The site on this XRE family transcriptional regulator from Lachnospiraceae asks a binder to satisfy two kinds of chemistry at once. Its helices display leucines and phenylalanines that call for nonpolar cover, but these lie among charged and hydroxyl-bearing side chains that need polar partners or access to water.

Target sequence: MNNELIAKRLKELRKSFEYTQEFVASYLNIGRQAYSHYETGRNAPTTDTLYKLASLYHIPVNDLLKLLSPHPQETYTTPESNNIASNMLSDFLDYLGNPDNEKKLKMLNRKEKELLFCFEKISTKDQDDILEFIKIKARKK

Starting minibinder, 63 residues: SESVLMQLLRVAEPMLQELYAQAARIGSPEDRRAAFRENRSLRRRLDRLMRRGRAQDAAEAAQ

Folding the sequences together gives this model.
Amino acid sequence: MNNELIAKRLKELRKSFEYTQEFVASYLNIGRQAYSHYETGRNAPTTDTLYKLASLYHIPVNDLLKLLSPHPQETYTTPESNNIASNMLSDFLDYLGNPDNEKKLKMLNRKEKELLFCFEKISTKDQDDILEFIKIKARKK
Amino acid sequence: SESVLMQLLRVAEPMLQELYAQAARIGSPEDRRAAFRENRSLRRRLDRLMRRGRAQDAAEAAQ
Repeated sequence: MNNELIAKRLKELRKSFEYTQEFVASYLNIGRQAYSHYETGRNAPTTDTLYKLASLYHIPVNDLLKLLSPHPQETYTTPESNNIASNMLSDFLDYLGNPDNEKKLKMLNRKEKELLFCFEKISTKDQDDILEFIKIKARKK
Repeated sequence: SESVLMQLLRVAEPMLQELYAQAARIGSPEDRRAAFRENRSLRRRLDRLMRRGRAQDAAEAAQ
């Protein structure tokens, strides 16, 4: 009965990916008008349709399935926590794209690369503290 | 063998997928749209670096 939440969410997802209704309908192998009914709330998407949409948008299908229950639930993420994760990936891509860093990375294994990435993001004081801790651990080997 | 750049870029892929899932859970429509815009920017950057890494791997394999 209450399809408004899922309809709103599907419209937001599609617009966020800059997809047309026609593109999404084609992905689902249905007509554009039939897809439009999911976004207006006229029709409820089937579970199979939601699995396909979750795959298209790279999200867990349960995030969509929750919205069809008799008591729809939304699990919210704060913008701040998302911004932190987004900034971390942005910094990682900047690091990987820098030719000077690329030279360094050729000489290191994966764990060493992760260590170097994190080490460069902390204060000089914290760097010194971590180095002392590493030296202590190295002596015990 | 696969380049170091490609190995590290493959780590970035699940990080970006998690960002899409997180953005879908943001309650404010305005904040959600902003997060998806940033995700698309990150996708473009990752794809560009992936293309560069694949080209480097292909050049090394041809030697």

The binder began as two helices joined by a loop. Its first helix laid nonpolar side chains along target Leu89, Phe92 and Leu96, and its second offered arginines to target Glu18, Asp94 and Glu102. All structures and binding effects described here were computed from models, and none was measured. Each round altered the working design, the best binder up to that point, and was judged against it.

Round 1 made the substitution Arg33→Lys in the second helix, where the arginine only grazed target Glu12 and Ser16. Computed binding stayed about level, and arginine was retained. The lysine brushed target Ser16 and Glu18, while binder Arg32 lost touch with target Glu12 and binder Arg52 lost its salt bridge to target Glu102. Exchanging one cation for another at the margin apparently mattered little.

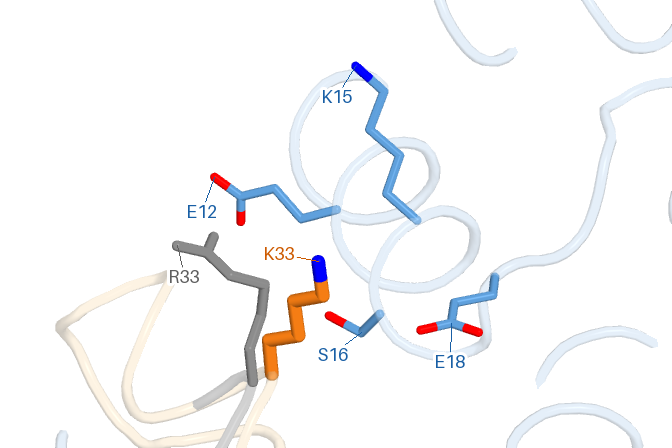
Arg33→Lys near target Glu12, Ser16 and Glu18, with the old side chain in gray, the new one in orange and target residues in blue. Each close-up shows one of several predicted models, with close polar atoms joined by dashes; the description keeps to bonds found in a majority of the models.

Round 2 tested Ala24→Leu, late in the first helix, where alanine made a backbone hydrogen bond to target Arg9. The variant came out far ahead in the prediction and became the working design. Leucine kept that bond and added side-chain contact with target Arg9, Leu13 and Asp63. Binder Val11, Tyr20 and Ala21 also gained contacts, with target Phe92, Ile59 and Asp63 respectively. The larger nonpolar group probably filled space that a methyl had left empty.

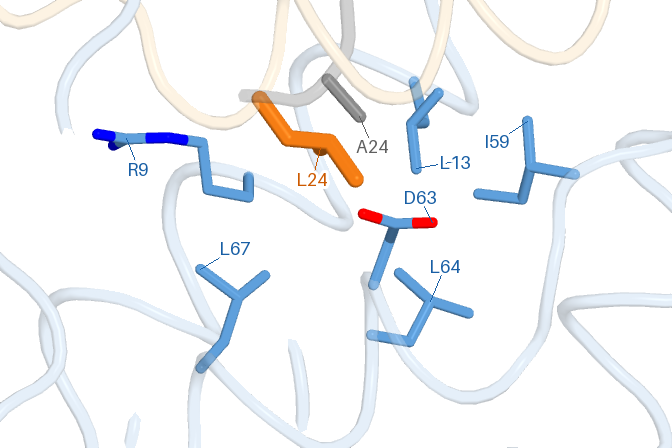
Ala24→Leu among target Arg9, Leu13, Ile59 and Asp63.

In round 3, Glu38→Lys reversed a charge on the second helix that lay just within reach of target Ser86. It was predicted to be harmless but brought no gain, so glutamate stayed. Lysine formed a hydrogen bond to target Asn83, perhaps too exposed to water to add much.

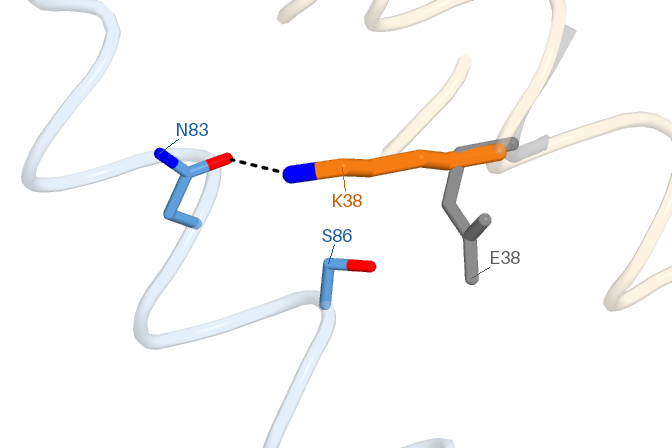
Glu38→Lys beside target Asn83 and Ser86.

Round 4 introduced Met15→Trp in the first helix, where methionine rested against target Met88, Leu89 and Phe92. Computed binding went down sharply, and the substitution was dropped. The variant could not be placed reliably on the target. A rigid indole may not fit where a slender, flexible chain did.

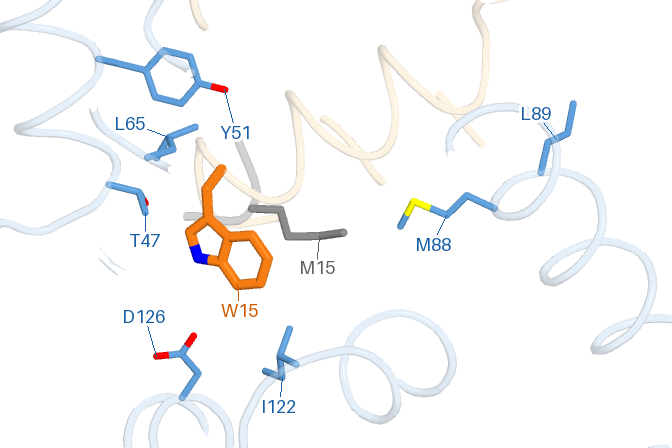
Met15→Trp with target residues including Met88 and Leu89.

Round 5 examined Arg32→Trp in the second helix. This arginine lay against target Arg9 and Glu12 and formed a salt bridge with the latter, although it was close to the like charges of target Lys8 and Arg9. Tryptophan was predicted to be very damaging and was discarded. No dependable complex emerged. Losing the salt bridge, adding bulk, or both may have outweighed any relief from repulsion.

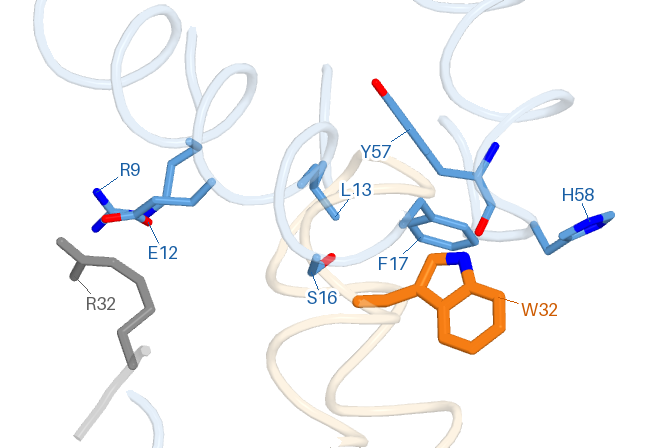
Arg32→Trp, superimposed on the earlier design's pose, near target Arg9, Glu12 and Leu13.

Round 6 combined Leu24→Asp/Arg45→Val. The leucine contacted target Arg9, Leu13 and Asp63, while the second-helix arginine hydrogen-bonded to target Ser90, touched Leu93 and paired with Asp94. The modelled interaction got much weaker, and neither change was kept. The binding geometry was uncertain. Aspartate could be repelled by target Asp63, and valine cannot replace arginine's polar bonds, but these effects were not separated.

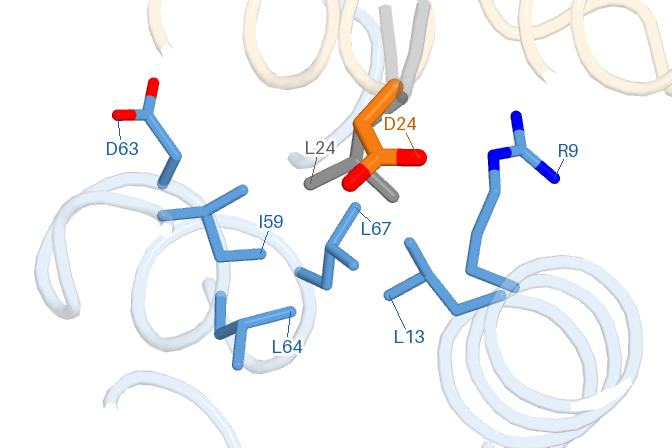
Leu24→Asp, superimposed on the earlier design's pose, among target Arg9, Leu13 and Asp63.

Round 7 brought Phe36→His/Arg40→Thr to the second helix. Phenylalanine touched target Glu12, Leu13 and Ser16, and arginine bonded to the backbone of target Ser16 and formed a salt bridge with Glu18. The pair was predicted to be advantageous and entered the working design. Histidine stayed against target Glu12 and Ser16, and threonine kept the backbone bond while touching Glu18 without a salt bridge. Binder Tyr20 gained a hydrogen bond to the target Ser16 backbone and binder Arg43 reached target Phe17, though some first-helix contacts lapsed, including that of Leu24 with target Leu13. Smaller polar groups may have let neighbours settle around this patch, but neither substitution could be credited alone.

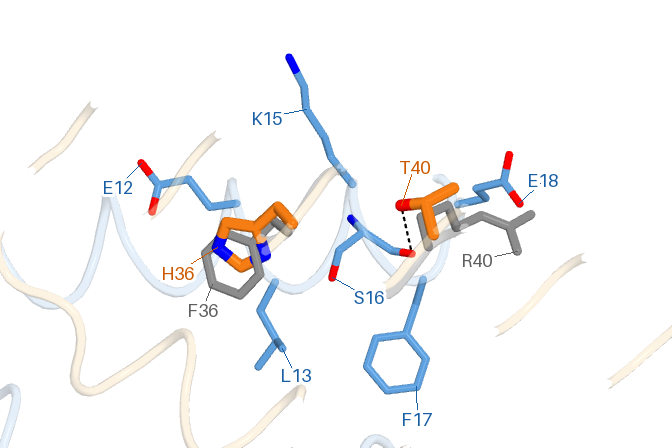
Phe36→His/Arg40→Thr facing target Glu12, Leu13, Ser16, Phe17 and Glu18.

Round 8 tried Gln7→Arg at a first-helix position with no persistent target contact. Arginine was predicted to be tolerated, with no real benefit, and was not adopted. It too found no steady partner, consistent with a position outside the interface.

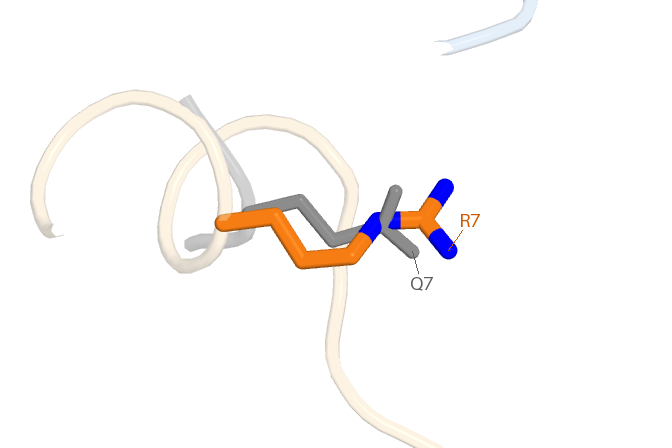
Gln7→Arg, with no target residue near enough to be drawn.

Round 9 paired Leu9→Asn/Arg44→Gln, replacing a first-helix leucine that lay against target Leu96 and a second-helix arginine salt-bridged to target Glu18. The variant fell far behind in the prediction and was set aside. Its placement was unresolved. Loss of either the nonpolar contact or the charge pair could have been responsible.

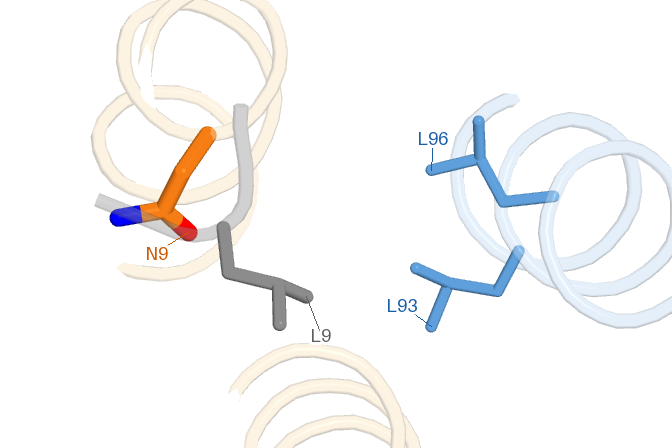
Leu9→Asn near target Leu93 and Leu96.

In round 10 the substitutions were Leu24→Lys/Arg52→Tyr. Leu24 now touched target Asp63 and Leu64 and retained its backbone bond to Arg9. Arg52, in the second helix, bonded to the backbones of target Leu96 and Gly97 and paired with Glu102. Together the changes were predicted to be very harmful, and both were rejected. No trustworthy arrangement was found. Lysine might be unwelcome beside target Arg9, while tyrosine cannot supply the salt bridge.

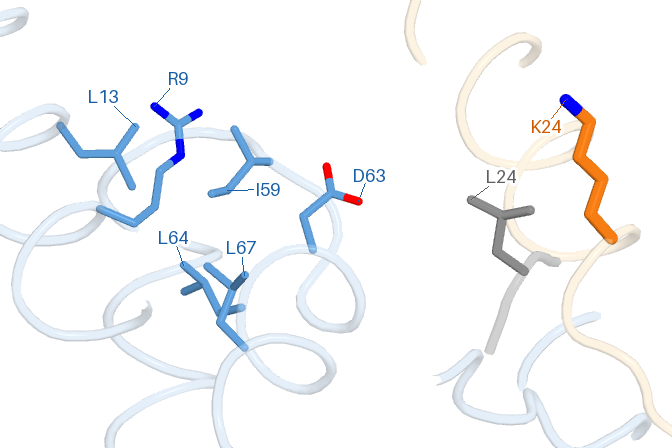
Leu24→Lys among target Arg9, Asp63 and Leu64.

Round 11 enlarged first-helix residues through Leu5→Phe/Leu16→Phe, where the leucines met target Leu96 and Leu89 respectively. Computed binding dropped steeply, so the leucines remained. Both rings kept those partners, with Phe5 also reaching target Glu102 and Phe16 target Leu93. Contacts shifted further along the helix, and binder Tyr20 lost target Leu13 and its bond to the Ser16 backbone while gaining Ile59. The added bulk may have nudged the helix out of place despite the new contacts.

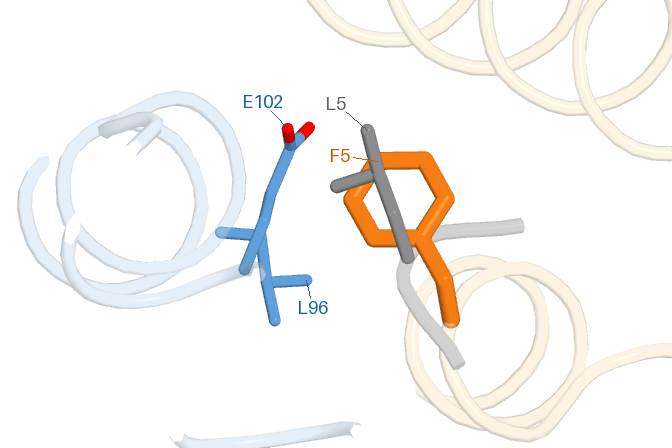
Leu5→Phe beside target Leu96 and Glu102.

Round 12 shortened a first-helix amide with Gln17→Asn, at a position touching target His58. The modelled interaction got stronger, and asparagine was carried forward. It touched the same histidine, while binder Gln22 lost contact with target Thr77 and binder Arg52 lost its bond to the target Leu96 backbone. These contacts did not explain the gain.

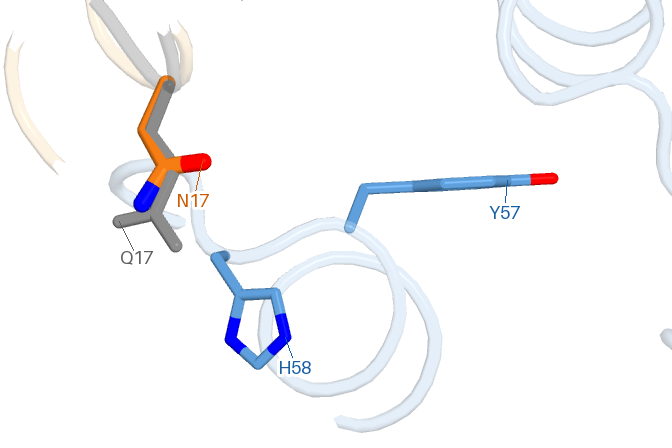
Gln17→Asn next to target Tyr57 and His58.

Round 13 removed charges from the second helix with Arg32→Gln/Glu60→Gly. Arg32 formed its salt bridge with target Glu12 near Lys8 and Arg9, and Glu60 formed one with target Lys106. The prediction put this variant far behind, and it was abandoned. The complex was poorly defined. Both bridges were forfeited and glycine may loosen a helix, so the cause remained ambiguous.

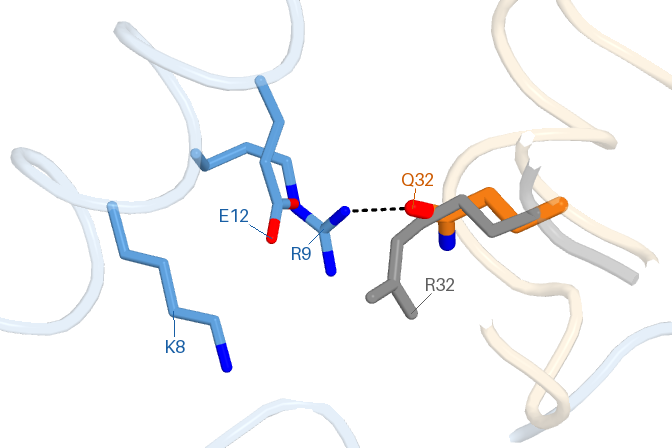
Arg32→Gln near target Lys8, Arg9 and Glu12.

Round 14 installed acids through Leu24→Glu/Arg43→Glu. The leucine lay against target Arg9 and Asp63, and the second-helix arginine against target Phe17. Computed binding went down a long way, and the working design stood. No reliable binding mode was obtained. A carboxylate near target Asp63, or one facing an aromatic ring, could each be unfavorable.

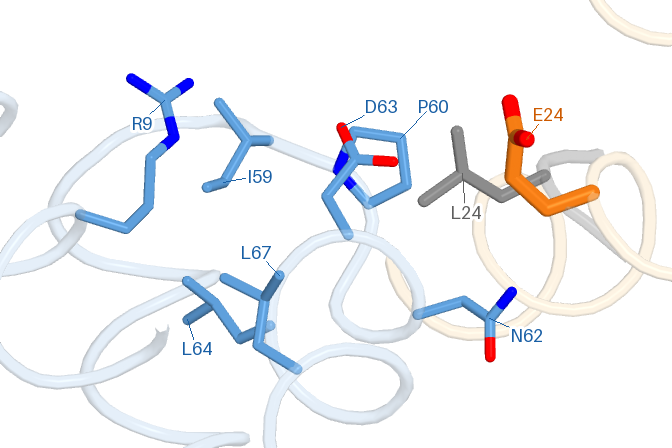
Leu24→Glu among target Arg9, Ile59, Asp63 and Leu64.

Round 15 tested Leu8→Ile/Arg43→Leu. Leu8, in the first helix, touched target Leu96 and Leu105, and Arg43 touched target Phe17. The combination was predicted to be highly damaging and was not retained. The model gave no convincing placement. Isoleucine's branching near the backbone may have altered the fit, or position 43 may need arginine's reach and positive charge.

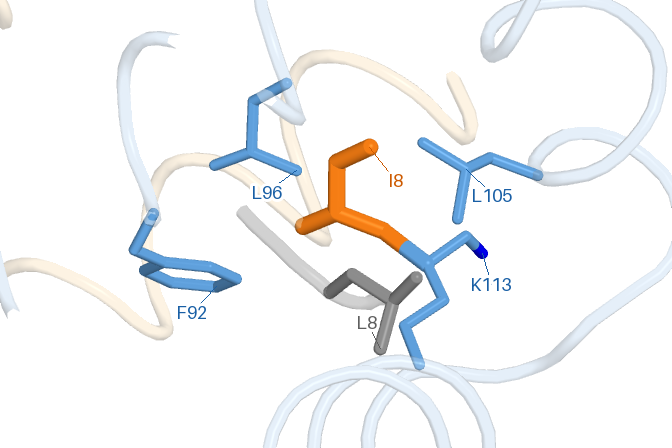
Leu8→Ile near target Phe92, Leu96 and Leu105.

Round 16 made Tyr20→Leu in the first helix, where tyrosine contacted target Leu13, Ser16 and Phe17 and hydrogen-bonded to the Ser16 backbone. The modelled interaction got weaker, and tyrosine was kept. Leucine touched only target Phe17. New hydrogen bonds from binder Gln22 to target Asn82 and binder Arg52 to the target Leu96 backbone apparently did not make up for the missing ring and hydroxyl.

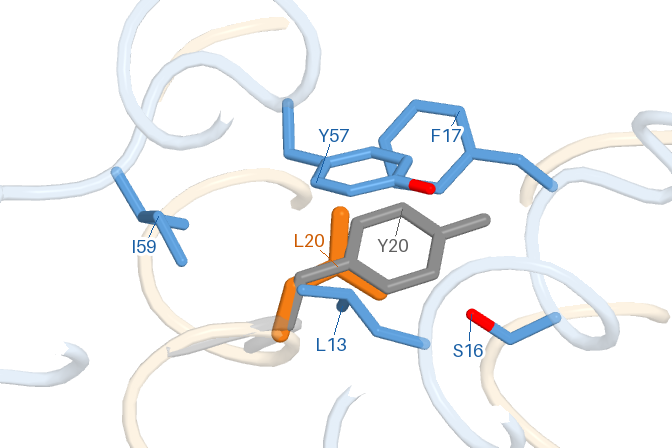
Tyr20→Leu facing target Leu13, Ser16 and Phe17.

Round 17 joined Ala12→Val/His36→Arg. The first-helix alanine sat against target Phe92, and the histidine touched target Glu12 and Ser16, hydrogen-bonding to the serine. This pair was predicted to be severely harmful and was discarded. Its position on the target was indeterminate. Either larger side chain might have crowded a close fit.

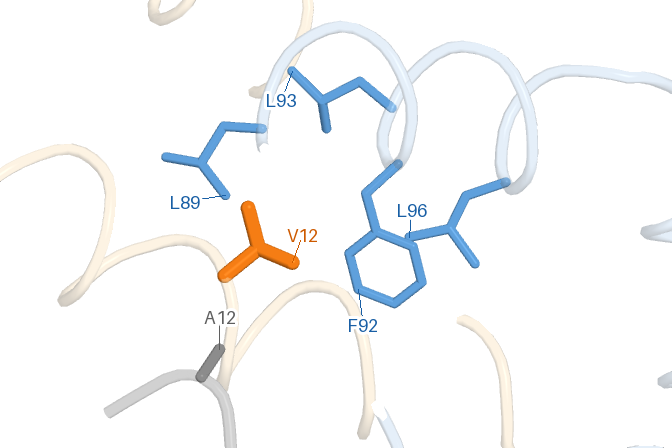
Ala12→Val among target Leu89, Phe92, Leu93 and Leu96.

Round 18 lengthened an acid with Asp31→Glu, early in the second helix, where aspartate touched target Pro79. Computed binding fell markedly, and aspartate remained. No well-defined complex resulted, and the original contact did not explain so large an effect from one extra methylene.

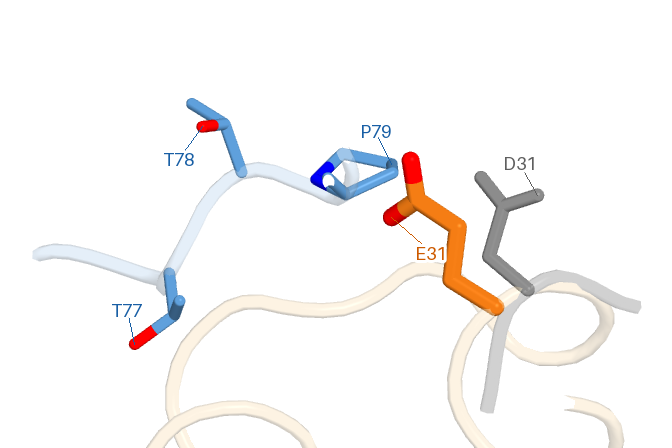
Asp31→Glu, superimposed on the earlier design's pose, near target Thr77, Thr78 and Pro79.

The best design overall carried Gln17→Asn/Ala24→Leu/Phe36→His/Arg40→Thr. It came out far ahead of the starting binder in the prediction, and its interface was modelled with confidence.

Final sequence: SESVLMQLLRVAEPMLNELYAQALRIGSPEDRRAAHRENTSLRRRLDRLMRRGRAQDAAEAAQ

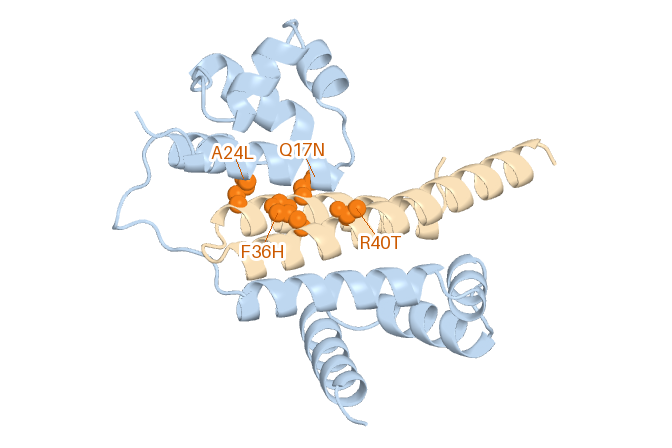
The final complex, with the target in pale blue, the binder in pale orange and side chains that differ from the start as orange spheres.

For this target, the predictions favor a closely fitted aliphatic face, with binder Leu5, Leu8, Leu9, Ala12, Met15, Leu16 and Leu19 covering target Leu89, Phe92, Leu96 and Leu105, and binder Leu46 and Leu49 covering target Leu93. They favor leucine at position 24 against target Arg9 and Asp63, the largest single predicted gain, and tyrosine at 20, whose ring and hydroxyl suit the patch around target Ser16. Compact polar residues are preferred nearby: asparagine at 17, histidine and threonine together at 36 and 40, and aspartate at 31 by target Pro79.

The favored model also retains salt bridges from binder Arg25, Arg32, Arg44, Arg45, Arg52 and Glu60 to target Asp63, Glu12, Glu18, Asp94, Glu102 and Lys106 respectively, although their individual worth was mostly not isolated. Positions 7, 33 and 38 appear permissive. The predictions argue directly against tryptophan at 15 or 32, leucine at 20 and glutamate at 31. On the less certain evidence of paired substitutions, they also discourage charge at 24, replacing Arg43, and further bulk or altered branching along the aliphatic face.